Scientist: How does a small helical protein grip a surface that mixes positive charges, tyrosine rings and exposed backbone? That is the problem at this site on a bacterial PadR family transcriptional regulator, and the binder is an 82-residue minibinder.

Target: MSNKNTDFNEAEVIEQQAKKFQKELNSGTVALMLLSVISQSKSPMYGYEIAKSLQLGNDHKQGAIYPVLRNLNSKGLLNCEVQLSESGPPRKYFSISPLGIKVLKQWESTWRAAQAQVNNILGLSEHNE

Starting binder: SVKDEAEDLLDYLNELAANGGNPSEITEEDFLNHVKDAPELYAVLGEAVARKLWEYYKNGEFDELMAEVLRKIDEAEREFLQ

Modelled complex:
Amino acid sequence: MSNKNTDFNEAEVIEQQAKKFQKELNSGTVALMLLSVISQSKSPMYGYEIAKSLQLGNDHKQGAIYPVLRNLNSKGLLNCEVQLSESGPPRKYFSISPLGIKVLKQWESTWRAAQAQVNNILGLSEHNE
Amino acid sequence: SVKDEAEDLLDYLNELAANGGNPSEITEEDFLNHVKDAPELYAVLGEAVARKLWEYYKNGEFDELMAEVLRKIDEAEREFLQ
């Protein structure tokens, strides 16, 4: 027995699959979280502020929201205002649009249904009746 | 597109710098991974240029970083339109 398959590390496979699953969850939910955080704010928010509200660290994960913000704005779900700064680069401020509010309500409904379905299948519902 | 991906990168770095971002808050690996997550932009820049951009970022030379990214995009656009 002399091949690398005999040194296979189950813990590495588990960790790799967990990271992959988390990445897929993030990819499918980040737009929902961004719209929700922005909709709850009393004032327009800029990217750094939004990232902090999502409890993203100061690592490269903060940067991952900028493509999503751009896409949401291009679809008319977010308004974007550029504010010029006297002592630095301009900042992009985002607020939810009327269309964005309607889409967010639909997305929240879809999420609640999906969450209930997944929890029921996993047996995570309280006491199965 | 390359332009969209560059705009996203520059928005991120610009806001990080504007909010007192410390280059030590991210590693070279984190920076390179973020650039690589923009595949059309990375195809234009390449690893050597991406590491040069990291040196600018690490040294707080954000104007030089932005200028280099924009220059590379302009070069790529001219080649594409030819």
């Amino acid at each position: 027995m002399s091949n690398k398959n005999t040194d296979f590390n189950e813990a590495e496979v588990i960790e790799q699959q967990a990271k992959k699953f988390q990445k897929e969850l993030n990819s499918g939910t980040v737009a929902l979280m961004l719209l929700s955080v922005i909709s709850q704010s009393k004032s327009p928010m800029y990217g750094y502020e939004i990232a902090k509200s999502l409890q993203l660290g100061n690592d490269h994960k903060q940067g991952a929201i900028y493509p999503v913000l751009r896409n949401l704005n291009s679809k008319g779900l977010l308004n974007c205002e550029v504010q010029l700064s006297e002592s630095g680069p301009p900042r992009k401020y985002f607020s939810i649009s009327p269309l964005g509010i309607k889409v967010l309500k639909q997305w929240e409904s879809t999420w609640r249904a999906a969450q209930a379905q997944v929890n029921n299948i996993l047996g995570l519902s309280e006491h199965n009746e | 597109s390359v332009k969209d991906e560059a705009e996203d990168l520059l928005d991120y770095l610009n806001e990080l710098a504007a909010n007192g971002g410390n280059p030590s808050e991210i590693t070279e690996e984190d920076f390179l991974n973020h650039v690589k997550d923009a595949p059309e932009l990375y195809a234009v820049l390449g690893e050597a240029v991406a590491r040069k951009l990291w040196e600018y970022y690490k040294n707080g030379e954000f104007d030089e970083l932005m200028a280099e990214v924009l220059r590379k995009i302009d070069e790529a656009e001219r080649e594409f339109l030819q």

Colleague: All the structures and outcomes here reflect a model's predictions rather than lab measurements. The binder mainly uses its first helix. Its D4 and D8 form salt bridges with target R70, and its E7 and D11 with target K92. Further along, binder Y12, E15, L16 and N19 meet a patch containing target Y46, Y48 and Y66. We compare each mutant with the parent, meaning the best design so far.

Scientist: If we make A18Q in the binder, do we lose affinity?

Colleague: No, we are predicted to gain it. This first-helix alanine only grazes target P89 and R91, whereas glutamine rests against R91, probably helped by its longer reach. Binder E15 also shifts, trading hydrogen bonds to target Y66 and the G47 and Y48 backbone for a salt bridge with R91. This mutant becomes the parent.

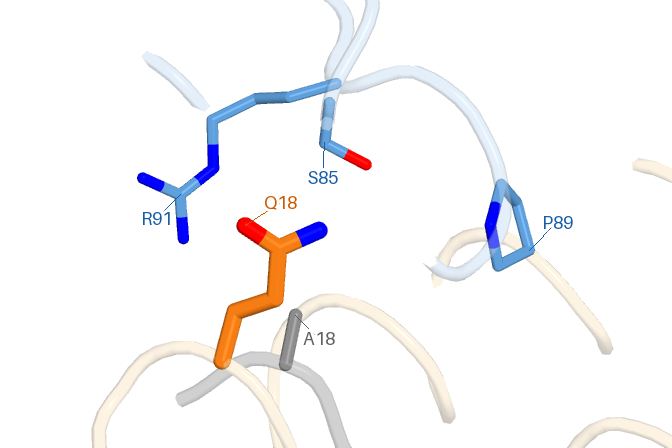
A18Q near target S85, P89 and R91, with the old side chain gray, the new one orange and target residues blue. Each close-up shows one of several predicted models, with close polar atoms joined by dashes; only those that persist from model to model count as bonds in the text.

Scientist: What verdict would you give D4N/E7D?

Colleague: Very unfavourable; predicted binding drops sharply, and the model cannot place the binder reliably. Asparagine removes the charge facing target R70, and aspartate shortens the reach toward target K92. Either could be responsible.

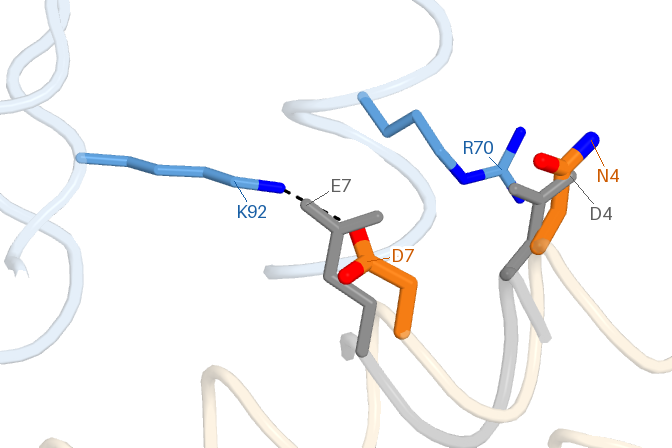
D4N/E7D beside target R70 and K92.

Scientist: Does D8Q enhance binding?

Colleague: No, it greatly reduces predicted binding, leaving no dependable structure. Binder D8 lies against target Y66 and P67 while pairing with R70. Glutamine is longer and neutral, so it probably sacrifices both the fit and the salt bridge.

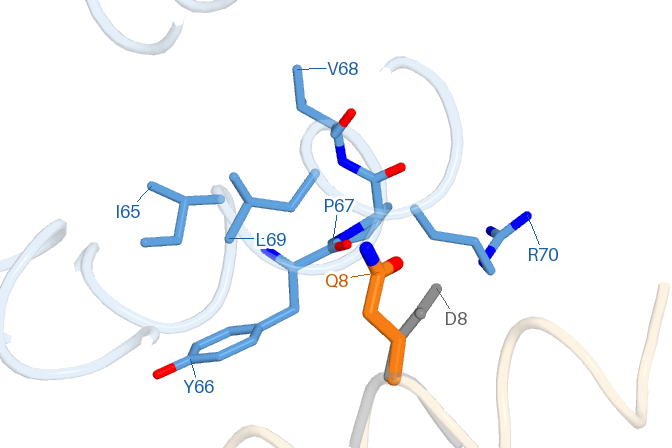
D8Q overlaid on the parent's pose, near target Y66, P67 and R70.

Scientist: Does E15R/L16Y make the binder stick better?

Colleague: No, binding is predicted to be far worse, with the docking uncertain. Arginine puts a positive charge where glutamate paired with target R91. Tyrosine adds bulk where leucine only brushed target Y48 and Q62. Repulsion and crowding are both plausible, and this mutant cannot separate them.

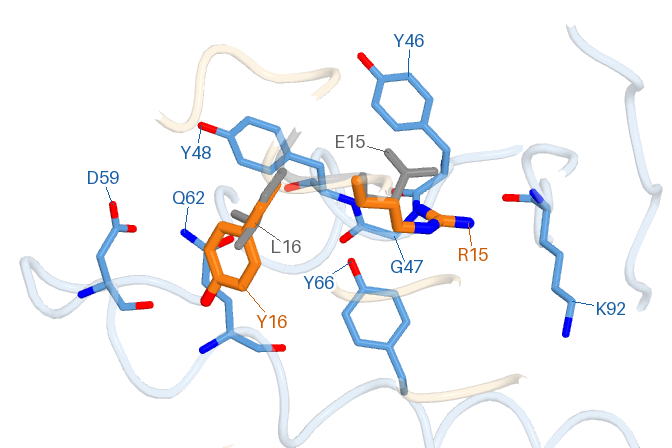
E15R/L16Y overlaid on the parent's pose, near target Y46, Y48, Q62 and Y66.

Scientist: Would N19T cost us affinity?

Colleague: Yes, predicted affinity falls. In the loop after the binder's first helix, asparagine touches target Y48, and threonine touches Y46 as well. Binder E15 regains its original hydrogen bonds, but both it and binder Q18 let go of target R91. That exchange may outweigh the added tyrosine contact.

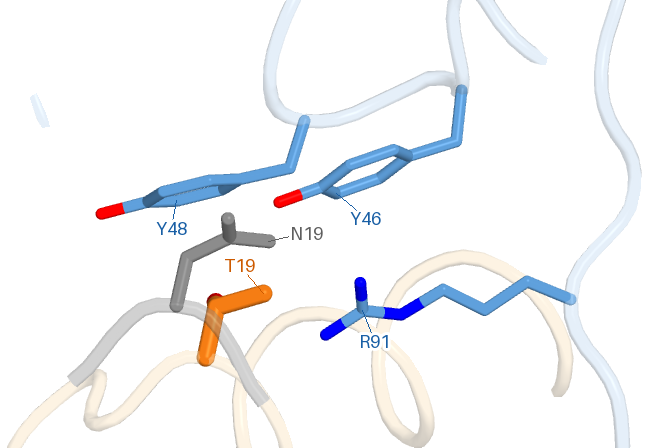
N19T with target Y46, Y48 and R91.

Scientist: How would you judge E15K?

Colleague: Strongly unfavourable; predicted binding collapses, and no trustworthy pose emerges. The parent's glutamate nestles against target Y48 and Y66 and pairs with R91, which would likely repel lysine. Here a charge reversal at position 15 is enough to do the damage alone.

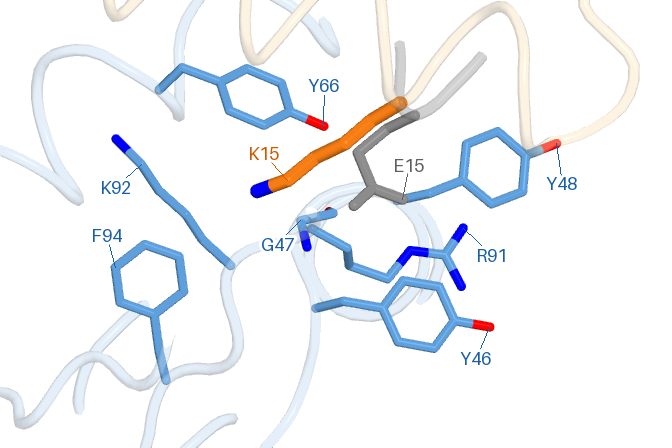
E15K overlaid on the parent's pose, near target Y48, Y66, R91 and K92.

Scientist: Does the D4Y mutant bind more tightly?

Colleague: No, it is expected to bind far more weakly, and its placement is unresolved. A tyrosine ring can stack on arginine, but here it apparently cannot replace the salt bridge between binder D4 and target R70.

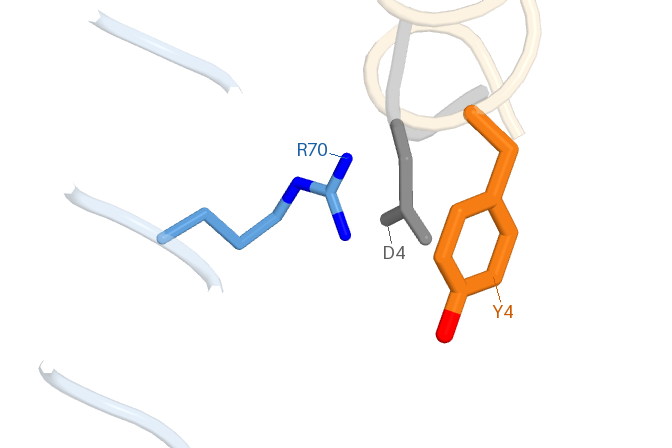
D4Y beside target R70.

Scientist: Would E15Y improve the binder's hold?

Colleague: No, the predicted hold is much worse, with no convincing complex. An aromatic might seem suited to target Y48 and Y66, but it gives up the charge that paired with target R91 and may be too bulky. So positive charge is not the only hazard here.

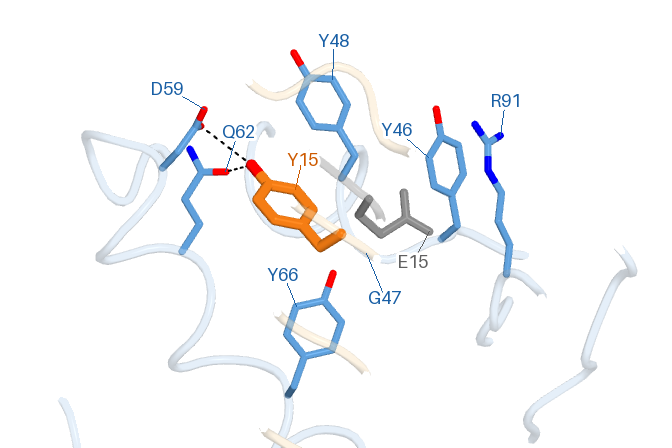
E15Y among target Y46, Y48, Y66 and R91.

Scientist: If we make D8E/N14V, does affinity suffer?

Colleague: Yes, heavily in the prediction, and the binding mode becomes uncertain. Glutamate keeps the charge but may overshoot the space by target Y66, P67 and R70. Valine replaces a polar side chain against target P89 with a branched one poorly suited to helices. Neither can be blamed alone.

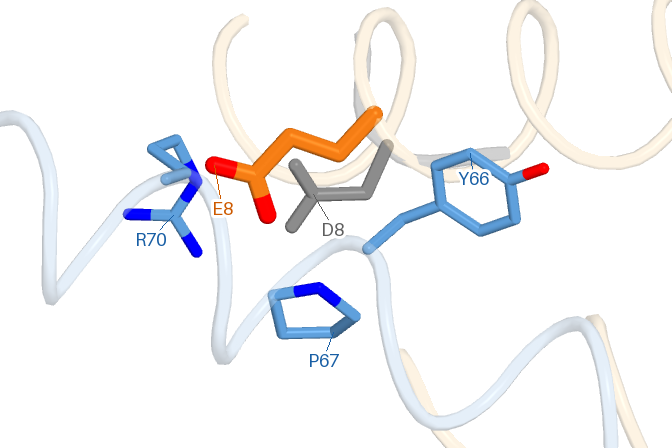
D8E overlaid on the parent's pose, near target Y66, P67 and R70.

Scientist: What is your verdict on D4S/E15R?

Colleague: Very unfavourable; computed binding plunges, and the model finds no firm arrangement. Serine cannot keep the salt bridge to target R70, and arginine confronts target R91 with a like charge. Both fit the earlier losses at these positions.

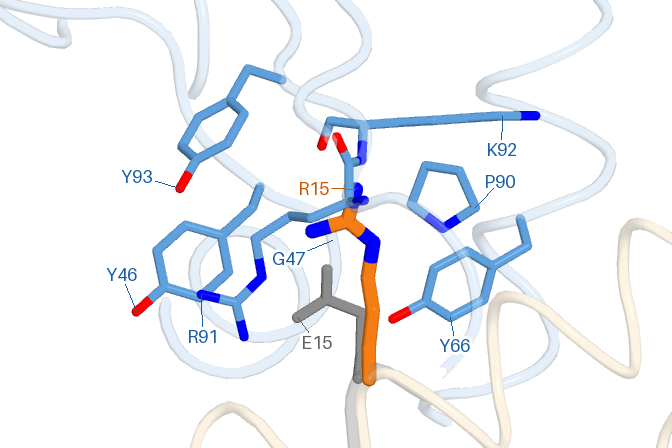
E15R overlaid on the parent's pose, near target Y66, R91 and K92.

Scientist: Does D4R strengthen binding?

Colleague: No, it severely weakens predicted binding, again without a reliable pose. An attraction to target R70 presumably becomes a repulsion. Since neutral tyrosine also fares badly, losing the acid may be sufficient explanation.

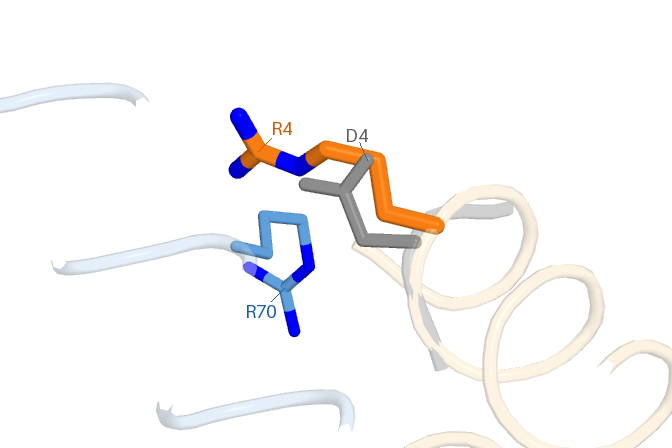
D4R beside target R70.

Scientist: Does the binder stick better with D11E/N19S?

Colleague: No, predicted binding is worse. Glutamate at 11 keeps the aspartate's contact with target Y66 and its salt bridge to K92, and serine at 19 still touches target Y48. These unchanged contacts do not explain the decline.

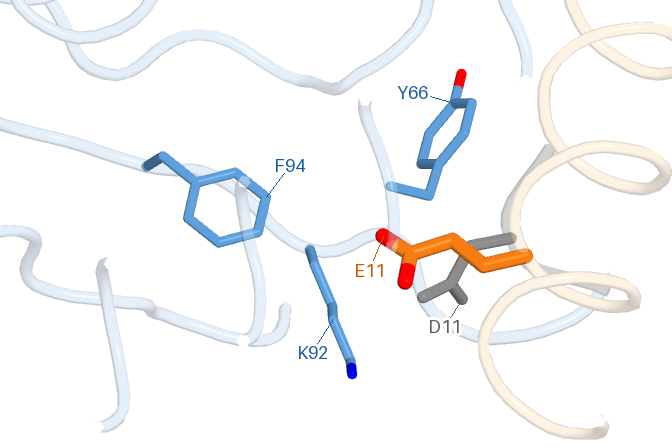
D11E with target Y66, K92 and F94.

Scientist: Do we give up affinity with E15D/N19S?

Colleague: No, predicted affinity rises. The shorter acid leaves target R91 and hydrogen-bonds to target Y66 and the G47 backbone, lying against Y46 and Y66. Serine keeps the contact with target Y48, while binder Q18 gains hydrogen bonds to target S85 and S87. Aspartate may fit this niche while letting Q18 engage the loop, though its effect is not isolated from serine's. Both mutations enter the parent.

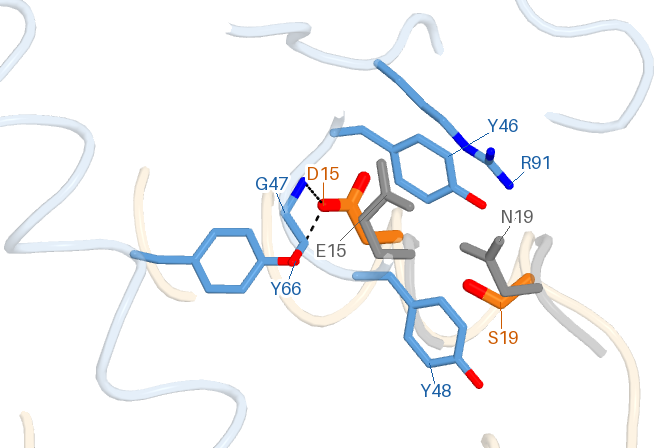
E15D/N19S with target Y46, G47, Y48, Y66 and R91.

Scientist: How does H34T/D63E rate for binding?

Colleague: Favourable; predicted binding goes up. In the binder's second helix, histidine rested on target G63, whereas threonine just skims target H60. Binder position 63, in the fifth helix, has no lasting target contact with either acid. Elsewhere, binder Y12 gains a hydrogen bond to target Q62, and binder D15 meets target Y48. The first helix may seat better, though we cannot credit either mutation alone. We carry both forward.

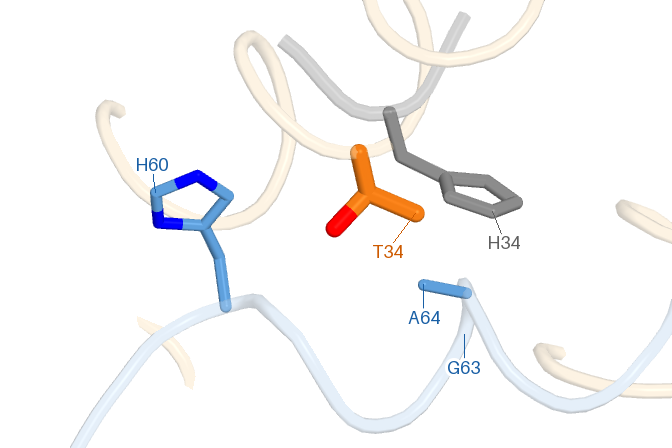
H34T near target H60, G63 and A64.

Scientist: Is binding enhanced by D8Y/F62D?

Colleague: No, it is predicted to fall steeply, with no credible docking. Tyrosine removes an acid from target R70 and may crowd Y66 and P67. In the binder's fifth helix, aspartate replaces a phenylalanine lying against target P89, putting charge at a nonpolar contact. Either could hurt.

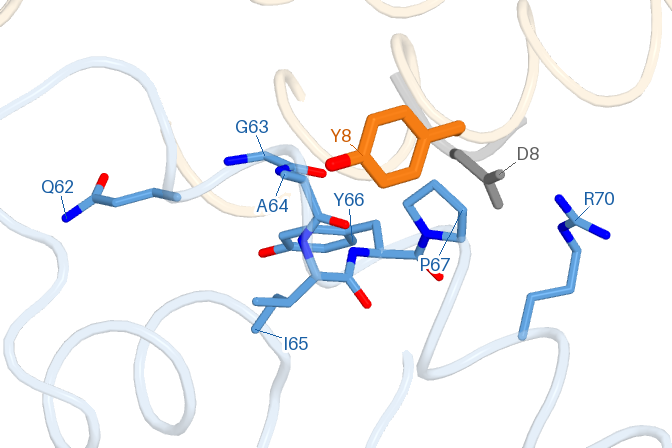
D8Y overlaid on the parent's pose, near target Y66, P67 and R70.

Scientist: Does E7K/T34A give a better grip?

Colleague: No, the modelled grip is worse. Lysine loses the salt bridge to target K92, while alanine skims target H60 much as threonine did. Binder Q18 gains a hydrogen bond to the target's G88 backbone, but the recently added Y12 and D15 contacts disappear. The charge reversal is a plausible cause, though not isolated.

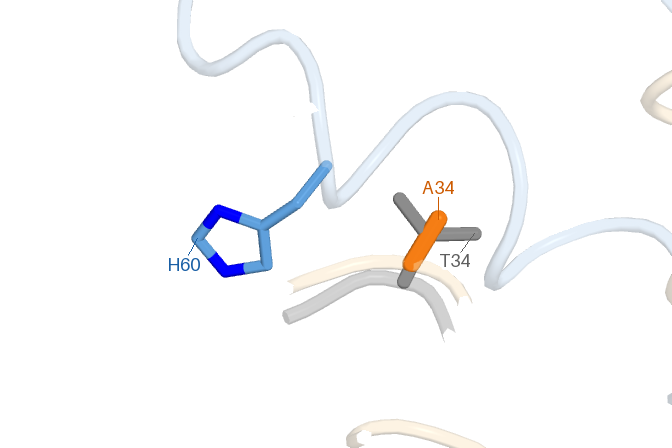
T34A beside target H60.

Scientist: If we make A17L, is affinity lost?

Colleague: No, predicted affinity is about the same. Although position 17 is in the binder's first helix, neither alanine nor leucine keeps in contact with the target, so the extra hydrophobic surface probably has nothing to bury against. The parent stays as it is.

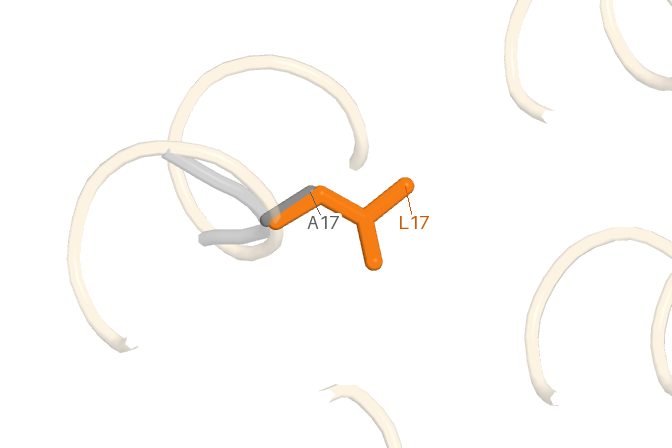
A17L, with no target residue close enough to be drawn.

Scientist: What verdict does D15S/Q18L get?

Colleague: Strongly unfavourable; predicted binding goes far down. Serine keeps the hydrogen bond to target Y66 but loses those to the G47 and Y48 backbone, along with the Y46 and Y48 contacts. Leucine lies against target R91 and makes a backbone hydrogen bond to it, but glutamine's bonds to target S85 and the P89 backbone are gone. Binder Y12 also loses its bond to target Q62, and binder F62 leaves target P89. Together the mutations seem to unravel a polar network.

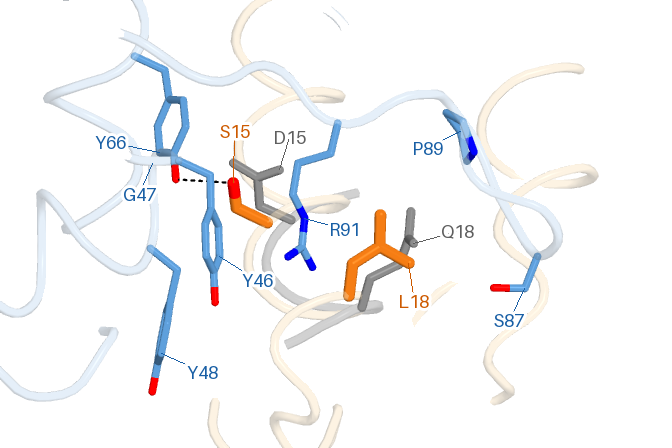
D15S/Q18L with target Y46, G47, Y48, Y66, P89 and R91.

Scientist: Does Y12F/D15Q enhance binding?

Colleague: No, predicted binding is greatly reduced, and the pose is in doubt. Phenylalanine keeps the ring that lay against target G63 and Y66 but lacks the hydroxyl for bonding to target Q62. Glutamine is longer than aspartate and uncharged, so it probably suits the target's G47 and Y48 backbone less well. Their shares of the loss are unknown.

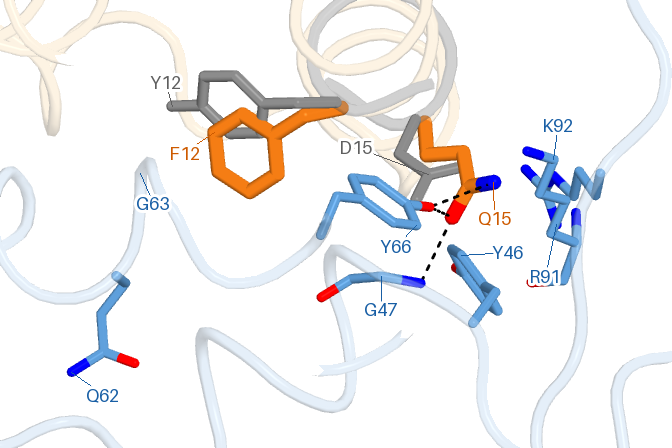
Y12F/D15Q with target Y46, G47, Q62, G63 and Y66.

Scientist: Which design comes out best overall?

Colleague: The one carrying E15D/A18Q/N19S/H34T/D63E. Its interface is confidently modelled, and its predicted binding is far better than the starting binder's.

Final binder: SVKDEAEDLLDYLNDLAQSGGNPSEITEEDFLNTVKDAPELYAVLGEAVARKLWEYYKNGEFEELMAEVLRKIDEAEREFLQ

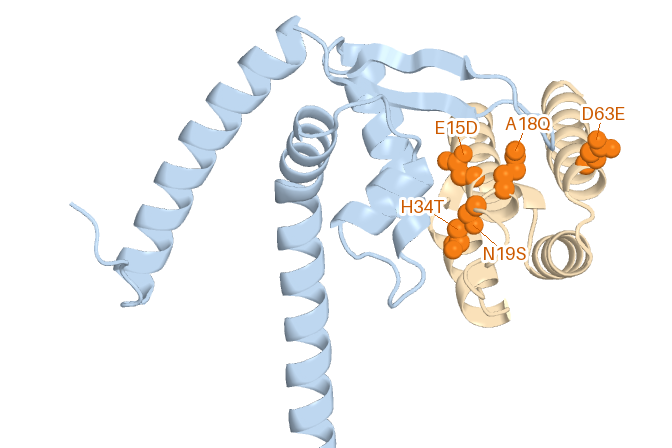
The final complex, with the target pale blue, the binder pale orange and side chains that differ from the start as orange spheres.

Scientist: So what does this target want from a binder?

Colleague: The predictions favor acids along one face of the first helix: D4 and D8 for target R70, and E7 and D11 for target K92. Single mutations make the case clearest at 4 and 8. Position 15 also needs an acid, with aspartate in the best design bonding to target Y66 and the backbone of G47 and Y48.

Around these, the favored binder has Y12 against target Q62, G63 and Y66, Q18 bonding to the target's S85 to P89 loop, N14 and F62 at target P89, and L16 and S19 at target Y48. Small residues at 19 and 34 accompany predicted gains, though only in paired mutations.

The predictions argue against neutralizing or reversing the acids, putting bulky residues at 4, 8 or 15, and using threonine at 19. Even swapping one acid for the other should not be assumed harmless, and added hydrophobic bulk at 17 brings no predicted benefit.